Side-chain swaps in a nanobody against a bacterial DUF2867 domain-containing protein

The starting design is a 115-residue nanobody that sits mainly against strands of its target, a bacterial DUF2867 domain-containing protein, using its three CDR loops and part of its framework. All structures and effects on binding described here come from computational prediction, not from laboratory measurement.

Target sequence: MEHLSYIDEHAIRIDAPRGRVWEGLQGYVDAFLRSAEHSALGGLLGAHPRAGFAVDGVEPEHRLSLAGQHHFSRYELVFELGETRDGGTQLRAQTYADFPGLRGRLYRALVIGTRGHVLATNHILRSVKRQALGSRQR

Starting design: EVQLVESGGGLVQTGDSLRLSCAASGSIDDVVAMAWFRQAPGKQRELVARVTSEGRTNYADFAKVRFTISRDTAKQTVYLQMSSLRPEDTAVYYCAVFTYGNSYWGQGTQVTVSS

Modelled complex:
Amino acid sequence: MEHLSYIDEHAIRIDAPRGRVWEGLQGYVDAFLRSAEHSALGGLLGAHPRAGFAVDGVEPEHRLSLAGQHHFSRYELVFELGETRDGGTQLRAQTYADFPGLRGRLYRALVIGTRGHVLATNHILRSVKRQALGSRQR
Amino acid sequence: EVQLVESGGGLVQTGDSLRLSCAASGSIDDVVAMAWFRQAPGKQRELVARVTSEGRTNYADFAKVRFTISRDTAKQTVYLQMSSLRPEDTAVYYCAVFTYGNSYWGQGTQVTVSS
């Protein structure tokens, strides 16, 4: 991953212990990857893996890396967990990517320039928050 | 809306140093990271350096030795100290601040390094 450029990062604060947030993150990612494995969009983009991402690295309760590529981009999405001072968790999502060639540059403008990836990233963060907090209703 | 304003760019010679500054026009809550990017003509914008809210720093390979990012949390200001400048460092340098769900970008400051 030495040549993928840092794009941005976003985070969400979750009022749950880090271990619970980690379980929520793992559950979300597992469900997403199973759901996306047969995606028509992944096929059209030429995604490798077909689900769009594969787990690339795991540091339990601290870091989860997902990586993938398709015709227009190579990318990595890195989740990191940190404790907040009040005993909650900061879930941080970092985006790394390159966009080779003229086609890659155009694709970058359409996805990054329109902030589409920001919306997708924030959706993931909110979904993990809901899963982590859902087990607190009792 | 909060604006980021870069300053400190200019025309310098190979071997010179510059210090770039970036200040916010108002308060930004829940800062996750601050960063400097650059974009040379005909090239894609690339990271120069980043500092997280916990103080961790990351640098592009070309910047690891010659550049230093720092922040003043009290003033909501991020700095880039650039040393041993080379013609290939010529670019527009952009400041960015990333938060919980938002990102802020400056308009950029030109750095030109003559041989």
């Amino acid at each position: 991953m030495e040549h993928l450029s840092y794009i941005d990062e976003h985070a969400i604060r979750i009022d749950a212990p880090r271990g619970r947030v980690w379980e929520g993150l793992q559950g979300y990612v597992d469900a997403f990857l199973r759901s996306a494995e047969h995606s028509a969009l992944g096929g059209l983009l030429g995604a490798h893996p077909r689900a769009g991402f594969a787990v690339d690295g795991v540091e339990p309760e601290h870091r989860l890396s997902l990586a993938g590529q398709h015709h227009f981009s190579r990318y990595e999405l890195v989740f990191e967990l940190g404790e907040t001072r009040d005993g909650g968790t900061q879930l941080r999502a970092q985006t790394y990517a390159d966009f080779p060639g003229l086609r890659g540059r155009l694709y970058r403008a359409l996805v990054i320039g329109t902030r589409g990836h920001v919306l997708a990233t924030n959706h993931i963060l909110r979904s993990v928050k809901r899963q982590a907090l859902g087990s607190r209703q009792r | 809306e909060v604006q980021l304003v870069e300053s400190g760019g200019g025309l310098v010679q190979t071997g010179d140093s510059l210090r770039l500054s970036c200040a916010a026009s108002g308060s930004i809550d829940d800062v996750v990271a601050m960063a400097w990017f650059r974009q040379a003509p005909g090239k894609q914008r690339e990271l120069v350096a980043r500092v997280t809210s916990e103080g961790r720093t990351n640098y592009a390979d070309f910047a690891k030795v010659r550049f230093t990012i720092s922040r003043d949390t009290a003033k909501q200001t991020v700095y880039l100290q650039m040393s041993s400048l080379r013609p290939e460092d010529t670019a527009v340098y952009y400041c960015a601040v990333f938060t919980y769900g938002n990102s802020y970008w400056g308009q950029g400051t030109q750095v030109t390094v003559s041989s």

Residues are numbered sequentially along each chain, not by an antibody scheme. In CDR1, Asp30 pairs with target Arg13, and Val32 rests on target Glu9, Ala11 and Arg92. In CDR2, Arg50, Glu54 and Arg56 form salt bridges with target Glu9, Arg92 and Glu80, respectively. In CDR3, Phe98 covers target Tyr6, Asp8 and Glu9, while Tyr100 lies against target Ala11, Arg13 and Gln90.

1. The mutant containing asparagine in place of Phe98 is predicted to bind more tightly than the starting design. The CDR3 ring that lies on target Tyr6, Asp8 and Glu9 gives way to a small amide that only grazes Glu9. The binder shifts, bringing Val32 against target Gln90 and Arg56 into a salt bridge with target Glu59, while some contacts, including the hydrogen bond from Gln44 to target Arg108, disappear. The gain may come from this repositioning, or from a polar group better suiting an acidic patch. This mutant becomes the working design.

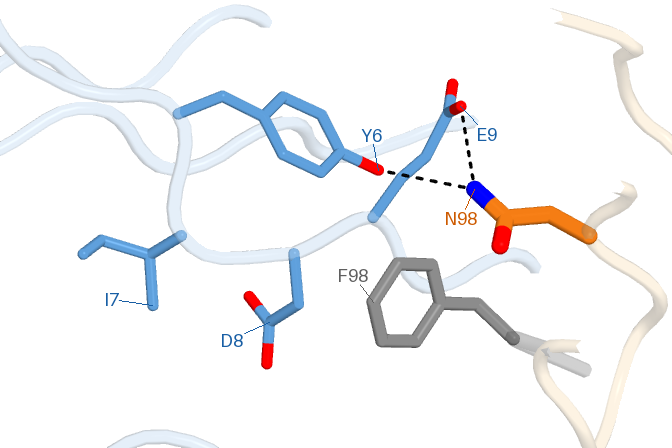
Asparagine (new, orange) in place of Phe98 (old, gray), with target Tyr6, Ile7, Asp8 and Glu9 in blue. Only one of the repeated predictions is pictured each time, with dashes for its possible hydrogen bonds; the description keeps to bonds found in a majority of the models.

2. Isoleucine in place of Val32, together with lysine in place of Arg56, impairs predicted binding. In CDR1, the larger isoleucine keeps target Ala11 but trades packing against Gln90 and Arg92 for Glu9, His10 and a backbone hydrogen bond to Arg92. In CDR2, the lysine pairs with target Glu80 instead of Glu59, and binder Arg50 loses its own bridge to Glu80. That loss may outweigh contacts gained elsewhere, though neither swap can be blamed alone.

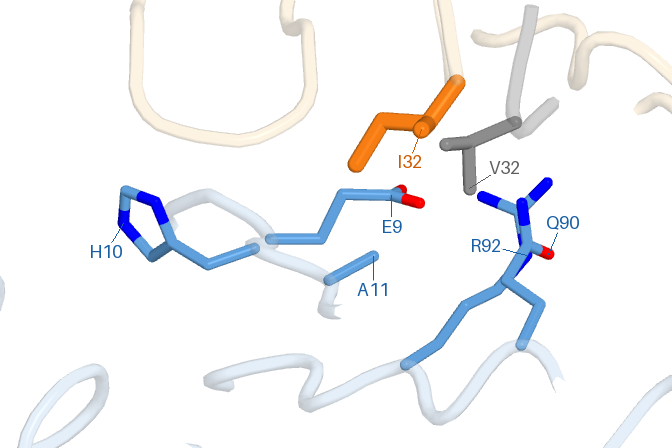
Isoleucine in place of Val32, with target Glu9, His10, Ala11, Gln90 and Arg92.

3. With asparagine in place of Arg50, modelled binding is far worse. This CDR2 arginine bridges target Glu9 and Glu80 and leans on Gln94, despite the nearby positive charge of target Arg92. The mutant has no reliable placement on the target, probably because a short, neutral amide can neither span nor compensate the acidic pair.

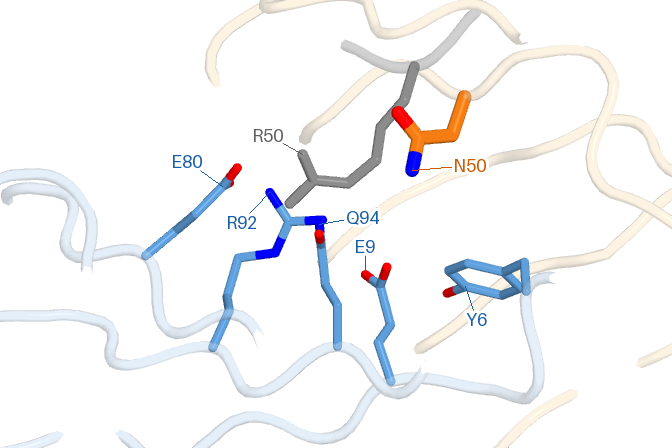
Asparagine in place of Arg50, with target Tyr6, Glu9, Glu80, Arg92 and Gln94.

4. Consider arginine in place of Ser53 and phenylalanine in place of Tyr100. Relative to the working design, predicted affinity is sharply lowered, and the binder's position becomes uncertain. Ser53 in CDR2 only brushes target Gln90, whereas Tyr100 in CDR3 lies across target Ala11, Ile12, Arg13 and Gln90 and hydrogen-bonds to the last. Either the missing hydroxyl or the bulky new positive charge could be responsible.

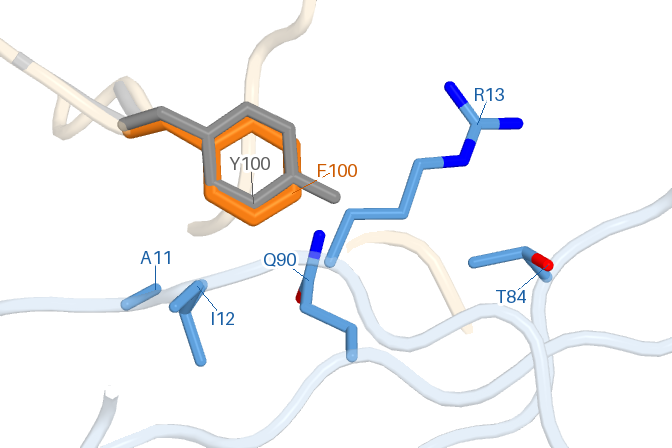
Phenylalanine in place of Tyr100, overlaid on the earlier pose, with target Ala11, Ile12, Arg13 and Gln90.

5. The sequence containing lysine in place of Arg50 is predicted to bind much more loosely. It finds no dependable pose even though the positive charge is kept. Bridging target Glu9 and Glu80 while resting on Gln94 therefore seems to need arginine's reach and its broad, flat guanidinium group, which lysine and asparagine both lack.

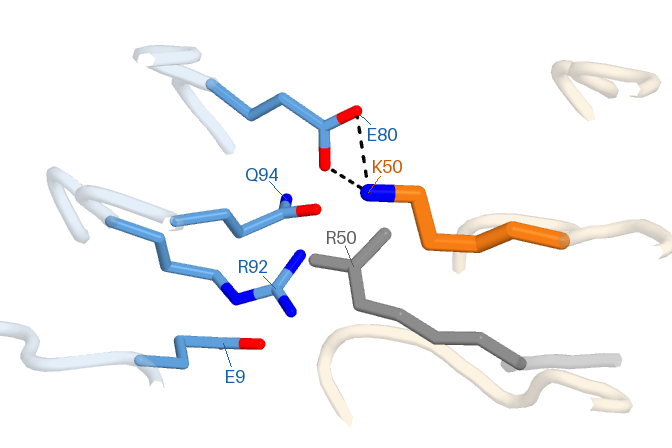
Lysine in place of Arg50, with target Glu9, Glu80, Arg92 and Gln94.

6. Methionine in place of Ser53, combined with isoleucine in place of Glu54, severely impairs computed binding. The swaps make this part of CDR2 hydrophobic, and no clear binding arrangement emerges. Ser53 has little contact to lose, but isoleucine cannot reproduce the salt bridge from Glu54 to target Arg92. That is a plausible cause, although the methionine may contribute.

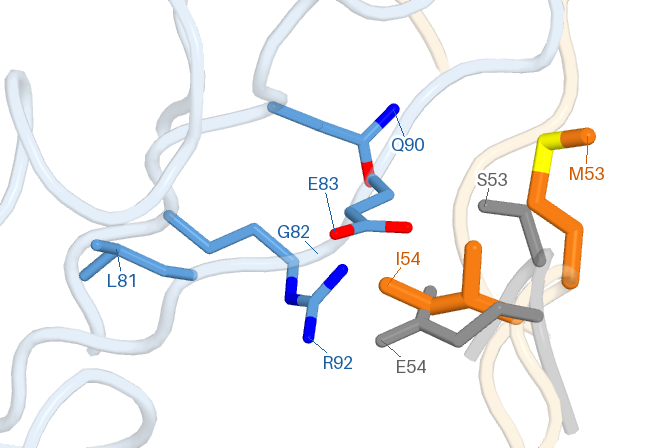
Methionine and isoleucine in place of Ser53 and Glu54, overlaid on the earlier pose, with target Gly82, Gln90 and Arg92.

7. With tyrosine in place of Ser53, predicted binding is better. Where the serine scarcely reaches target Gln90, the aromatic ring extends from CDR2 to lie against target Thr84. It probably adds packing at the edge of the site while leaving neighbouring Glu54 paired with target Arg92. Tyr53 joins Asn98 in the working design.

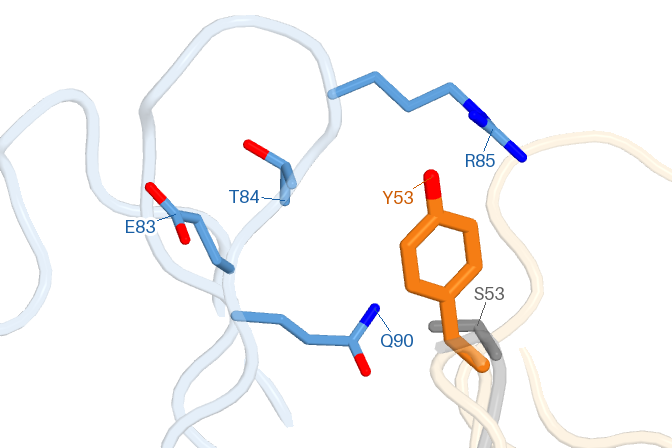
Tyrosine in place of Ser53, with target Glu83, Thr84, Arg85 and Gln90.

8. Consider leucine in place of Glu54 and arginine in place of Tyr100. Expected affinity falls far below that of the working design, and the mutant cannot be placed with confidence. Leucine has no charge to offer target Arg92, while arginine replaces a well-packed ring with a positive group near target Arg13. Lost attraction and added repulsion may both matter.

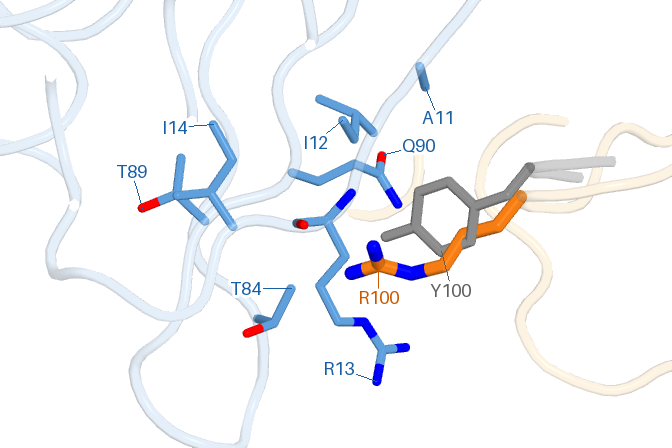
Arginine in place of Tyr100, overlaid on the earlier pose, with target Ala11, Ile12, Arg13 and Gln90.

9. The mutant containing threonine in place of Val32 is predicted to bind about as tightly as the working design. Threonine has nearly the shape of valine and keeps the CDR1 packing against target Ala11, Gln90 and Arg92. Elsewhere, binder Arg56 loses both a bridge to target Glu80 and an unfavourable approach to Arg63, and binder Asn98 exchanges a hydrogen bond to the backbone of target Glu9 for packing. These changes appear to balance, and the swap is not adopted here.

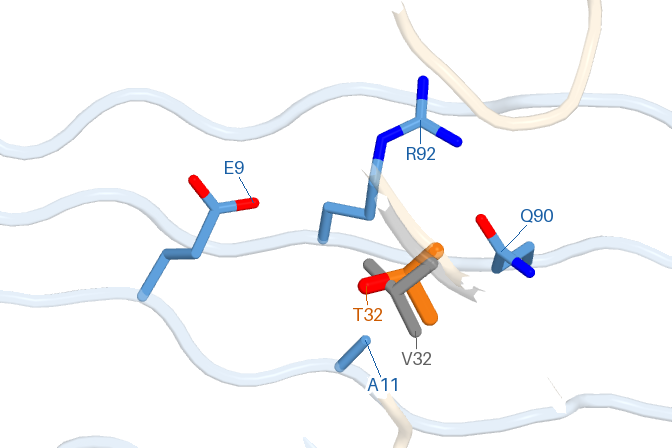
Threonine in place of Val32, with target Glu9, Ala11, Gln90 and Arg92.

10. Methionine in place of Arg56 greatly impairs predicted binding and leaves the pose unresolved. In the working design, this CDR2 arginine pairs with target Glu59 and Glu80 while lying close to target Arg63. Methionine is long but uncharged, so the lost salt bridges seem to outweigh any relief from repulsion.

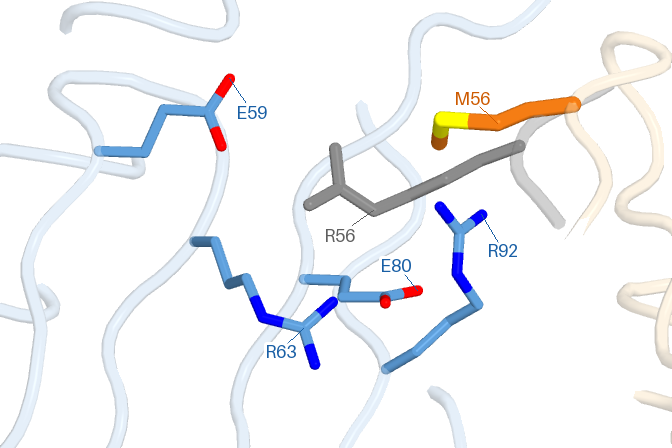
Methionine in place of Arg56, with target Glu59, Arg63, Glu80 and Arg92.

11. With lysine in place of Asn58, computed binding is worse. The CDR2 asparagine makes only glancing contact with target Glu80, and the lysine settles against target Tyr96 rather than pairing with that acid. Binder Arg50 also loses its packing against target Gln94, which suggests that the added length or charge disturbs it.

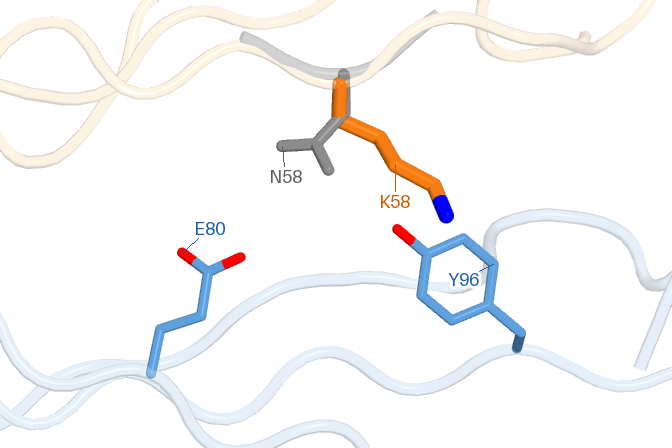
Lysine in place of Asn58, with target Glu80 and Tyr96.

12. Consider proline in place of Asp30. Predicted affinity is greatly lowered, with no trustworthy placement of the binder. Although Asp30 pairs with target Arg13 in the starting design, it has no persistent contact in the working design, so contacts do not explain the result. Proline's rigid backbone may distort CDR1.

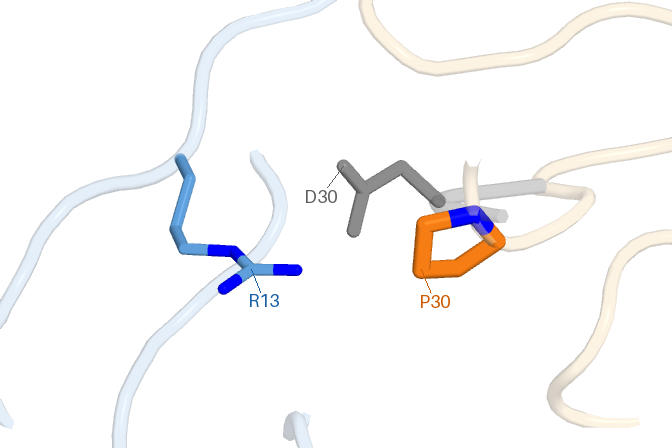
Proline in place of Asp30, overlaid on the earlier pose, with target Arg13.

13. The sequence containing glutamine in place of Glu54 and threonine in place of Tyr100 is modelled as binding far more loosely, with no settled pose. Glutamine keeps glutamate's size but lacks the charge that attracts target Arg92. Threonine is probably too small to cover target Ala11, Ile12, Arg13 and Gln90 as the ring does. The two effects cannot be separated.

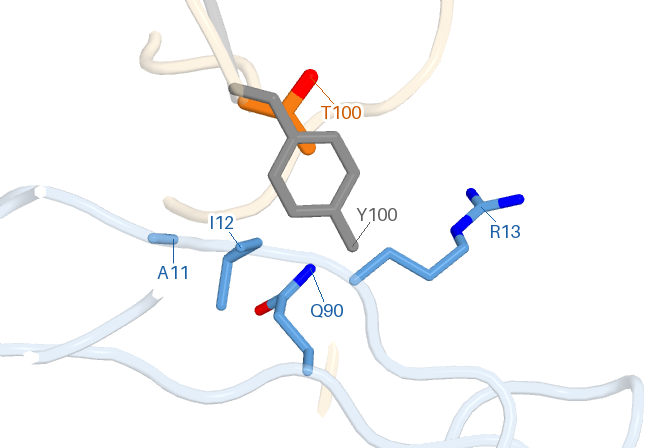
Threonine in place of Tyr100, overlaid on the earlier pose, with target Ala11, Ile12, Arg13 and Gln90.

14. Threonine in place of Val32, together with glutamate in place of Met34, improves predicted binding. The contact changes of mutant 9 recur, and framework Gln44 also gains a hydrogen bond to target Ser5. Because the threonine alone makes little difference, the gain points to Glu34, by itself or with Thr32. Neither methionine nor glutamate at this CDR1 position touches the target consistently, so the effect is presumably indirect. Both swaps enter the working design.

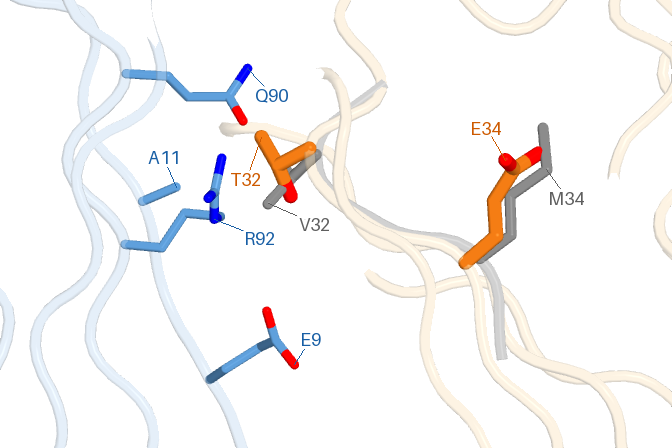
Threonine and glutamate in place of Val32 and Met34, with target Glu9, Ala11, Gln90 and Arg92.

15. With leucine in place of Thr52, predicted binding is far worse, and the binder has no well-defined position. Thr52 in CDR2 rests against target Arg92, which binder Thr32 and Glu54 also engage. A larger, wholly nonpolar side chain may crowd that arginine and upset the contacts around it.

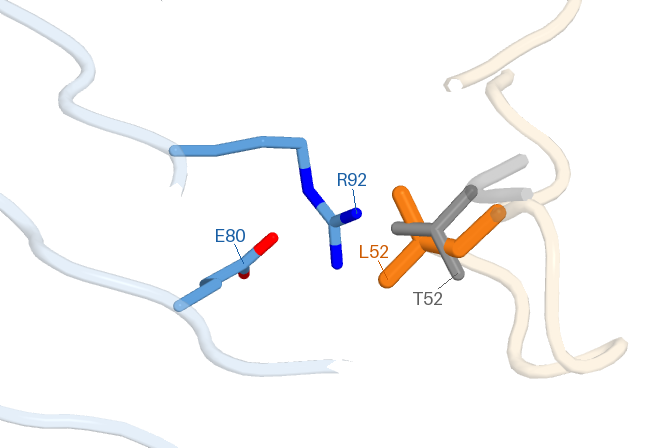
Leucine in place of Thr52, with target Glu80 and Arg92.

The best design overall is mutant 14, which carries Thr32, Glu34, Tyr53 and Asn98. It is predicted to bind far better than the starting design, and its interface is modelled with moderate confidence.

Final design: EVQLVESGGGLVQTGDSLRLSCAASGSIDDVTAEAWFRQAPGKQRELVARVTYEGRTNYADFAKVRFTISRDTAKQTVYLQMSSLRPEDTAVYYCAVNTYGNSYWGQGTQVTVSS

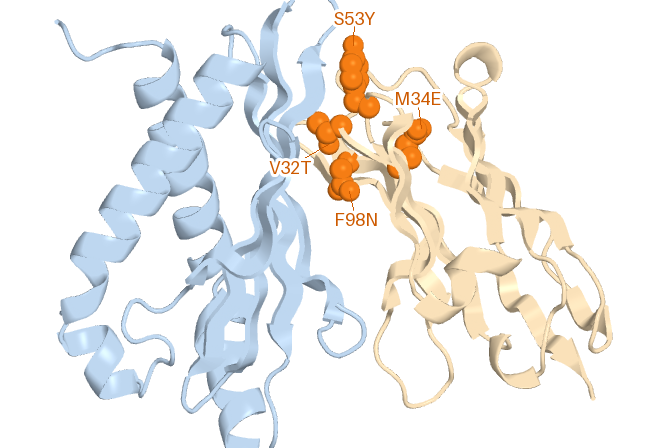
The final complex, with the target in pale blue, the binder in pale orange and side chains that differ from the start as orange spheres.

Against this target, the predictions favor a CDR2 that matches the charges on the strands: Arg50 between target Glu9 and Glu80, Arg56 toward target Glu59, and acidic Glu54 and compact Thr52 against target Arg92. They also favor Tyr53 on target Thr84 and Gln90, and Tyr100 across target Ala11, Ile12, Arg13 and Gln90, although the case for Glu54 and Tyr100 rests on paired swaps. Binder position 32 accepts small, branched valine or threonine, and position 98 does better with small, polar asparagine than with phenylalanine. Glutamate at 34 appears to help indirectly alongside Thr32.

The predictions disfavor neutral replacements for the CDR2 salt-bridge residues, and even lysine at binder position 50. They also argue against leucine at 52, lysine at 58 and proline at 30.